Engineer: The target is an arginine repressor from Eubacteriales, possibly just one domain of it. Where does our 94-residue minibinder sit?

Target: MSKQRRQQALLELISEYEIDTQEELTRRLQALGFETTQATVSRDIRELKLEKVSYGSGKHRYAASLEPDTGTHASYQHVMASCILSIEAAQNIIVVKTVSGMAMAVGAAIDNLSVEGIMGCIAGDDTLFLAIKDGQQAEHIIGEIKKCC

Starting binder: SSRREELFVALGRLAAQNKDVEGFIEALRRYLEEDRGDDPSLPLSIFKFLEFSVVFNEEDKEKMISALEELASKAKNEKIKRILEVMVKGLRRQ

Modelled complex:
Amino acid sequence: MSKQRRQQALLELISEYEIDTQEELTRRLQALGFETTQATVSRDIRELKLEKVSYGSGKHRYAASLEPDTGTHASYQHVMASCILSIEAAQNIIVVKTVSGMAMAVGAAIDNLSVEGIMGCIAGDDTLFLAIKDGQQAEHIIGEIKKCC
Amino acid sequence: SSRREELFVALGRLAAQNKDVEGFIEALRRYLEEDRGDDPSLPLSIFKFLEFSVVFNEEDKEKMISALEELASKAKNEKIKRILEVMVKGLRRQ
Repeated sequence: MSKQRRQQALLELISEYEIDTQEELTRRLQALGFETTQATVSRDIRELKLEKVSYGSGKHRYAASLEPDTGTHASYQHVMASCILSIEAAQNIIVVKTVSGMAMAVGAAIDNLSVEGIMGCIAGDDTLFLAIKDGQQAEHIIGEIKKCC
Repeated sequence: SSRREELFVALGRLAAQNKDVEGFIEALRRYLEEDRGDDPSLPLSIFKFLEFSVVFNEEDKEKMISALEELASKAKNEKIKRILEVMVKGLRRQ
């Protein structure tokens, strides 16, 4: 069985079971028919960037990281470029229209930009309201958001 | 974040590391089939997953576009269908 098949099986196991030792991972992979050793499993853990995470007092399990490999904001830029239909100011509220179902994702992307002057937002299905501190800054804030579209 | 999302992202990363477009598409198909339609983070999770696709060559991108179009045509959830259509447009612009 290939390295990729073994590593996929390992990910499946930690998704289904609370496993906190390399010995248990090795045993479960061997039970599935993989000819593997604890040394190989240790290398797989490092390559897959697995970590032990807490899921209760004193309890741990292996989990895969959700962090991006590059640490970039490319996914947020793609969401903003693809999903924002319009941006308009109404006094101290900026109204963002989005593709249906995408308002929360667009809201997360805008939040990640950390634009000065945005107090918070409410997301529906296709609409965001951004509450801004100073209505006279609305066009500047819209400009900052549009730079990522 | 859910254990289901952790598996989804990890399978996508693994397939991309191995230039395995077929495994990448299968991970996406599996995630969408298991969706109950009430996960508000689903659209962003799909965008994060598809960011790994930058490693694929033009031939593999065409396979991915075809697969996304097929998944969109079969989608019973209109939100999922719209997300997939947005992603196809994004891939074609590259």

Analyst: Binder helix 1 lies along the target helix bearing Q4, L11 and S15, and reaches target R61, L66 and D69. Binder helices 3 and 5 meet a patch around target V79, S100 and M102. Every structure and binding effect discussed here is computed, not measured.

Engineer: With that binder as the baseline, what do R3→K, R30→K and R82→L do?

Analyst: The mutant is about level by the score, so the baseline stays. Binder K3 keeps the salt bridge to target E18 and a hydrogen bond to the S15 backbone. The other substitutions give up contacts with target E12 and S100, which seem dispensable here.

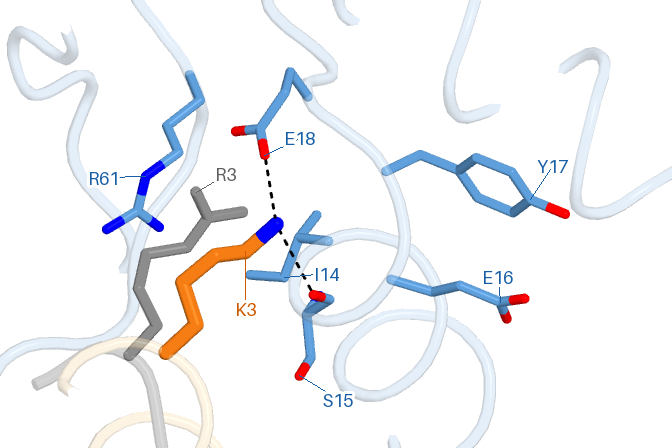
Binder R3→K near target S15, E18 and R61, with the old side chain gray, the new one orange and target residues blue. The close-ups each come from a single predicted structure, whose polar contacts are dashed; the text counts only contacts that most of the models share.

Engineer: What about R3→P, E6→D and A15→L?

Analyst: That is far inferior by the score. Proline loses the bonds to target E18 and the nearby backbone, while the shorter aspartate no longer pairs with target R61. Binder L15 settles against target Q4, apparently too little compensation.

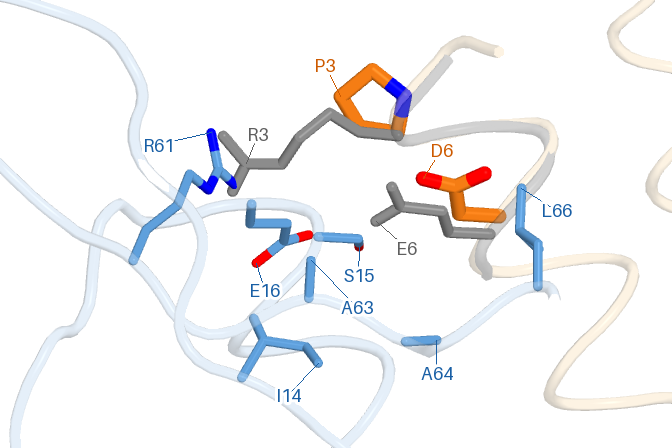
Binder R3→P and E6→D beside target S15, R61 and L66.

Engineer: And L11→Y with F52→L?

Analyst: By the score, far inferior. Binder Y11 gains a hydrogen bond to target E12, but binder R30 loses its bridge there, and L52 only grazes target D69. Removing the ring at 52 may matter, though neither substitution is isolated.

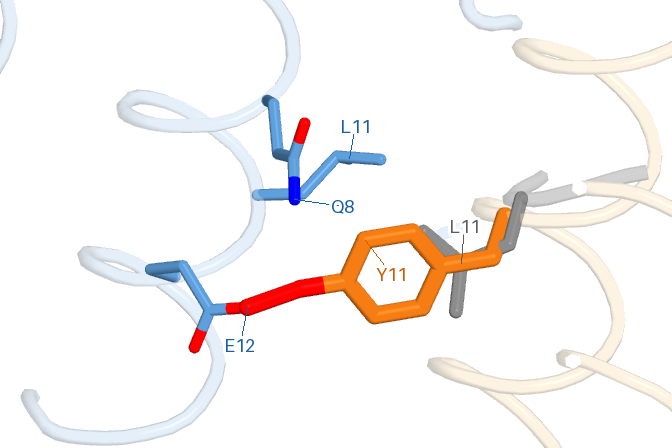
Binder L11→Y with target Q8, L11 and E12.

Engineer: How do R3→W and E5→R fare?

Analyst: They are inferior by a wide margin. Tryptophan rests on target R61 but cannot replace arginine's charge pairing with target E18. Binder R5 leaves target L66, and binder E6 loses its bridge to R61, suggesting that this end of helix 1 loosens.

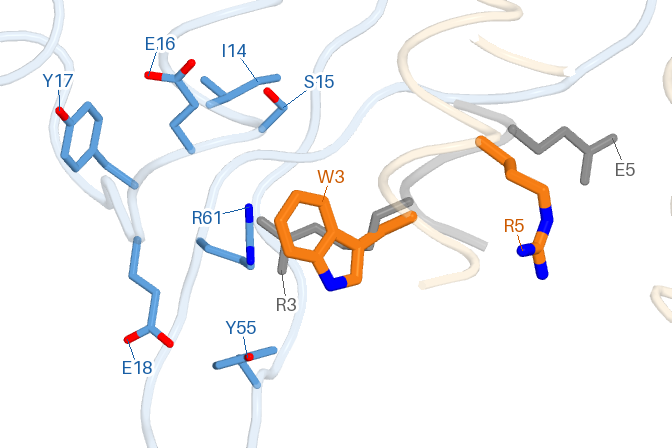
Binder R3→W and E5→R near target S15, E18 and R61.

Engineer: What happens with L11→Q, P40→E and R82→K?

Analyst: The score is essentially unchanged, and the starting binder remains the baseline. Glutamine lies against target Q8 as leucine does, so binder position 11 seems to tolerate polarity. Binder E40 and K82 make no lasting target contact.

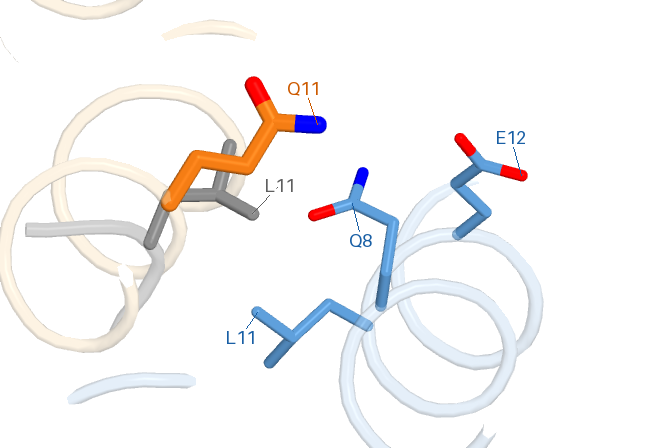
Binder L11→Q with target Q8, L11 and E12.

Engineer: Consider L14→K, K79→Y and V86→F.

Analyst: This mutant is far inferior by the score. Binder L14 nestles among target Q4, Q7, Q8 and L11; lysine hydrogen-bonds to Q4 but abandons Q8 and L11. Binder Y79 forfeits the salt bridge to target D125. Either loss could outweigh the packing of binder F86 against target H78 and S82.

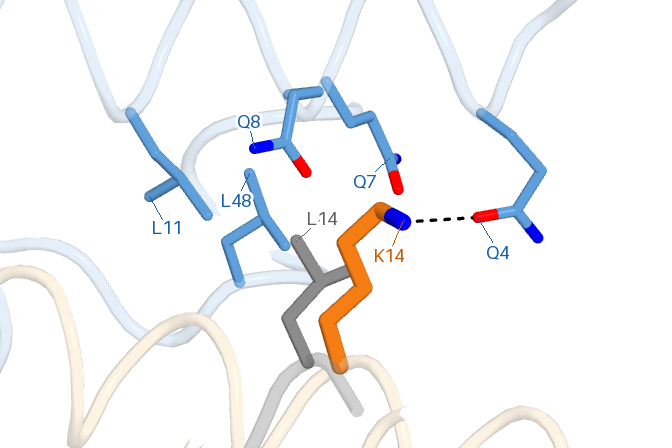
Binder L14→K among target Q4, Q7, Q8, L11 and L48.

Engineer: What about F47→L and N57→S?

Analyst: The pair is superior by the score and becomes the baseline. In helix 3, phenylalanine touches target H78, V79, C83 and M102; leucine keeps V79 and otherwise meets S75, Y76 and A105. The smaller, branched side chain may fit better, and binder V86 gains a backbone hydrogen bond to target H78. Position 57 stays off the interface, making 47 the likelier cause, though that is unproven.

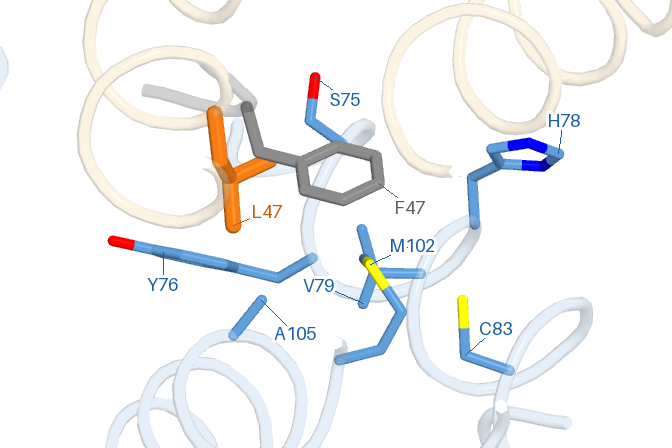
Binder F47→L among target S75, Y76, V79, M102 and A105.

Engineer: On that baseline, what do E6→Q and K79→M give?

Analyst: A far inferior mutant by the score. Both substitutions remove a charge, breaking the salt bridges to target R61 and D125 respectively. Contact with target L66 persists and methionine finds target M102, but packing apparently cannot replace the charge pairs.

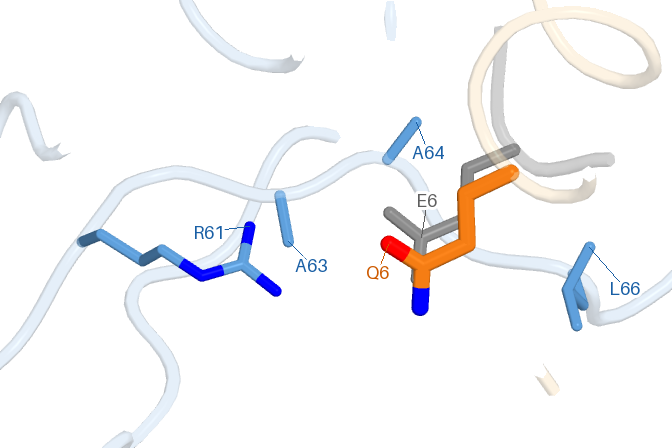
Binder E6→Q near target R61 and L66.

Engineer: And V9→I with R13→T?

Analyst: That is inferior by the score. Isoleucine preserves the contact with target L66. Threonine loses arginine's bridge to target D69 and its hydrogen bonds to the S65 and E67 backbone, probably because it is too short to reach them.

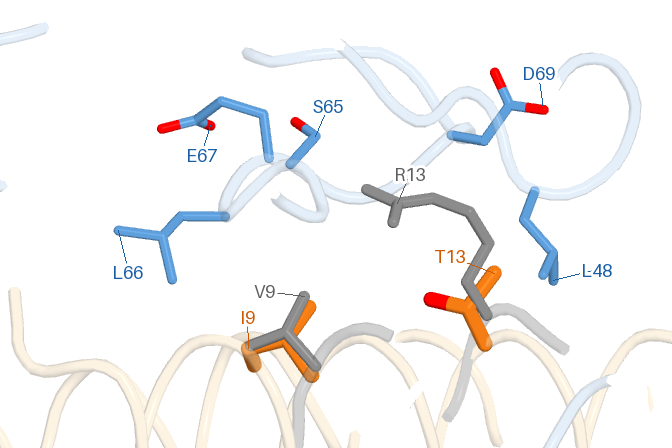
Binder R13→T and V9→I beside target S65, L66, E67 and D69.

Engineer: How about A10→L, L14→A and R82→K?

Analyst: The score rates it far inferior. Binder L10 reaches target A64, but A14 surrenders most of leucine's packing, and K82 drops a hydrogen bond to the target S100 backbone. The binder shifts, separating its E6 from target R61. Redistributing bulk along helix 1 plausibly changes how it seats.

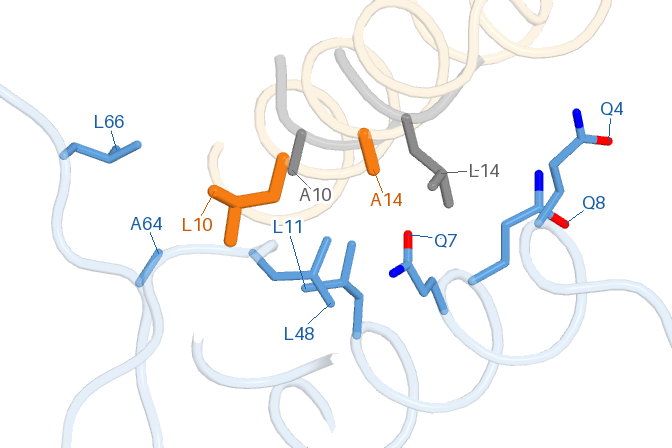
Binder L14→A and A10→L near target Q4, Q8, L11 and A64.

Engineer: What do A27→H, K48→Y and F52→Y do?

Analyst: They are superior by the score, and all three join the baseline. Binder K48 merely brushes target L66, whereas tyrosine spreads across L66, E67, P68, Y76 and A108. Binder Y52 keeps a ring against target P68, adds T70 and hydrogen-bonds to the side chain and backbone of D69. Binder H27 hardly reaches target Q8, so the tyrosines probably contribute most, their rings and hydroxyls suiting a partly polar loop.

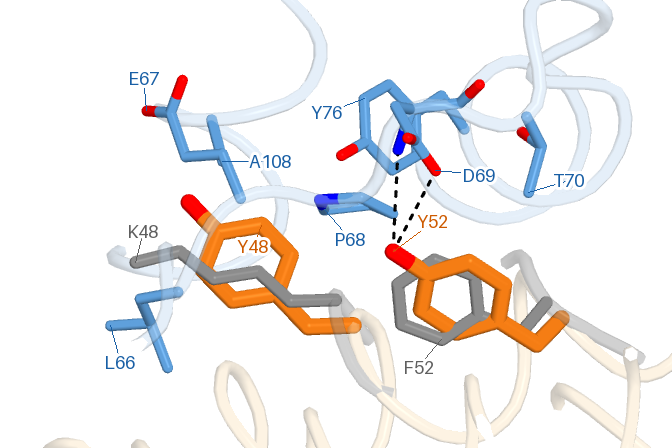
Binder F52→Y and K48→Y with target L66, P68, D69, T70 and Y76.

Engineer: From there, what about E6→R, L47→V and Q94→S?

Analyst: The mutant is inferior by the score. Binder R6 trades the bridge to target R61 for a hydrogen bond to the A64 backbone. Valine retains only target Y76 of leucine's partners, suggesting it underfills the patch. Position 94 has little contact to lose.

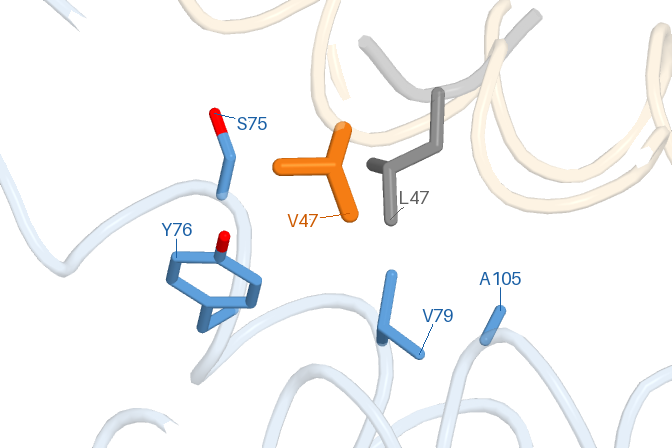
Binder L47→V among target S75, Y76, V79 and A105.

Engineer: And E6→Q, N18→M and K89→F?

Analyst: Far inferior by the score. The bridge to target R61 disappears again, and binder F89 loses lysine's contact with target H78, while M18 still touches target Q4. The recurring loss points toward binder E6, though it never changes alone.

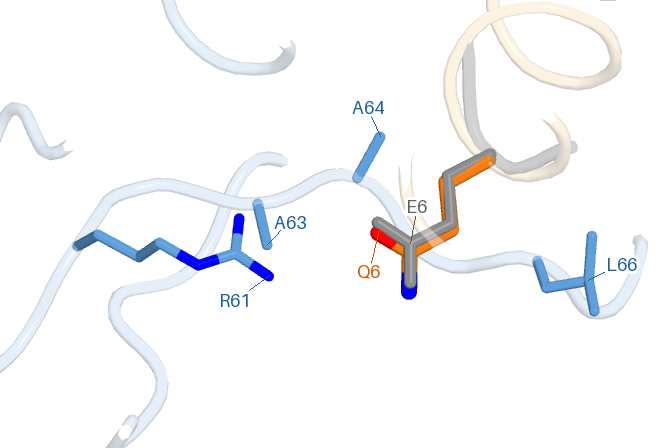
Binder E6→Q beside target R61, A64 and L66.

Engineer: What comes of R3→Q with A10→M?

Analyst: By the score, it is greatly inferior. Neutral glutamine cannot form the bridge to target E18. Methionine extends to target A64, while binder R13 loses its bonds to target E47 and D69. Both the missing charge and the added bulk may contribute.

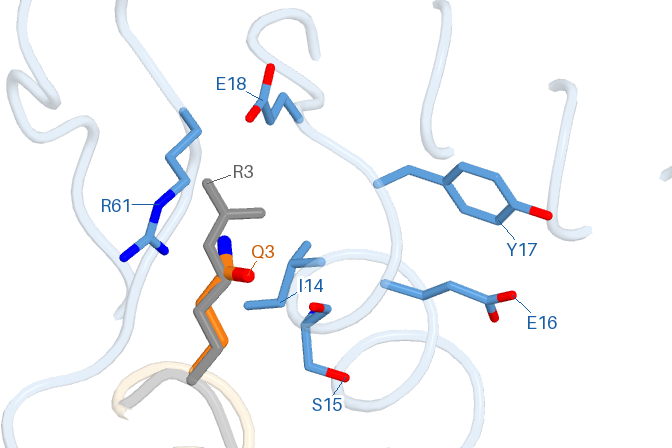
Binder R3→Q near target S15, E18 and R61.

Engineer: How do R82→F and K89→W compare?

Analyst: They are far inferior by the score. Binder R82 touches target V99 and M102 and hydrogen-bonds to the S100 backbone; phenylalanine meets target C83 instead. Binder W89 stays on target H78, but helix 3 loses contact with target M104 and Y76. Since leucine and lysine at 82 are tolerated in the starting binder, aromatic bulk may matter more than losing arginine.

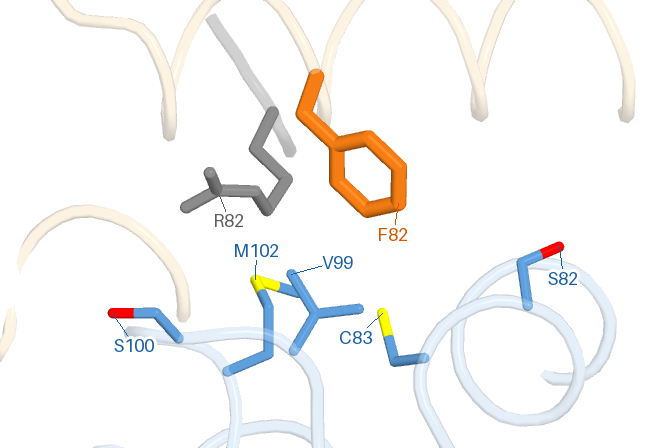
Binder R82→F near target C83, V99, S100 and M102.

Engineer: Which design is best overall?

Analyst: The one carrying A27→H, F47→L, K48→Y, F52→Y and N57→S. It is far superior to the start by the score, and its interface is predicted with confidence.

Final binder: SSRREELFVALGRLAAQNKDVEGFIEHLRRYLEEDRGDDPSLPLSILYFLEYSVVFSEEDKEKMISALEELASKAKNEKIKRILEVMVKGLRRQ

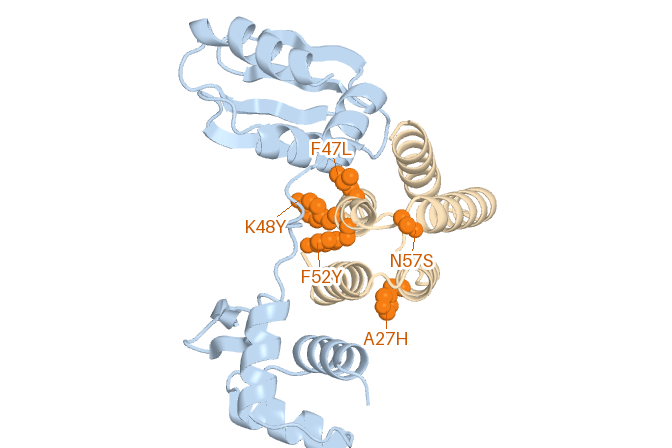
The final complex, with the target pale blue, the binder pale orange and side chains that differ from the start as orange spheres.

Engineer: So what does this target want from a binder?

Analyst: With the caution that substitutions come in groups, the predictions favor charge pairs around a snug helix 1. That means arginine or lysine at binder position 3 for target E18, glutamate at 6 for target R61, and arginine at 13 for target D69, with a small alanine at 10 and leucine at 14 against target L11.

On helix 3, they favor leucine at 47 for the patch around target Y76 and V79, and tyrosines at 48 and 52 along the target's L66 to T70 loop. On helix 5, they favor keeping lysine at 79 for target D125. They disfavor mutants that break those salt bridges, enlarge position 10, shrink or charge 14, cut 47 down to valine, or put aromatic rings at 82 and 89.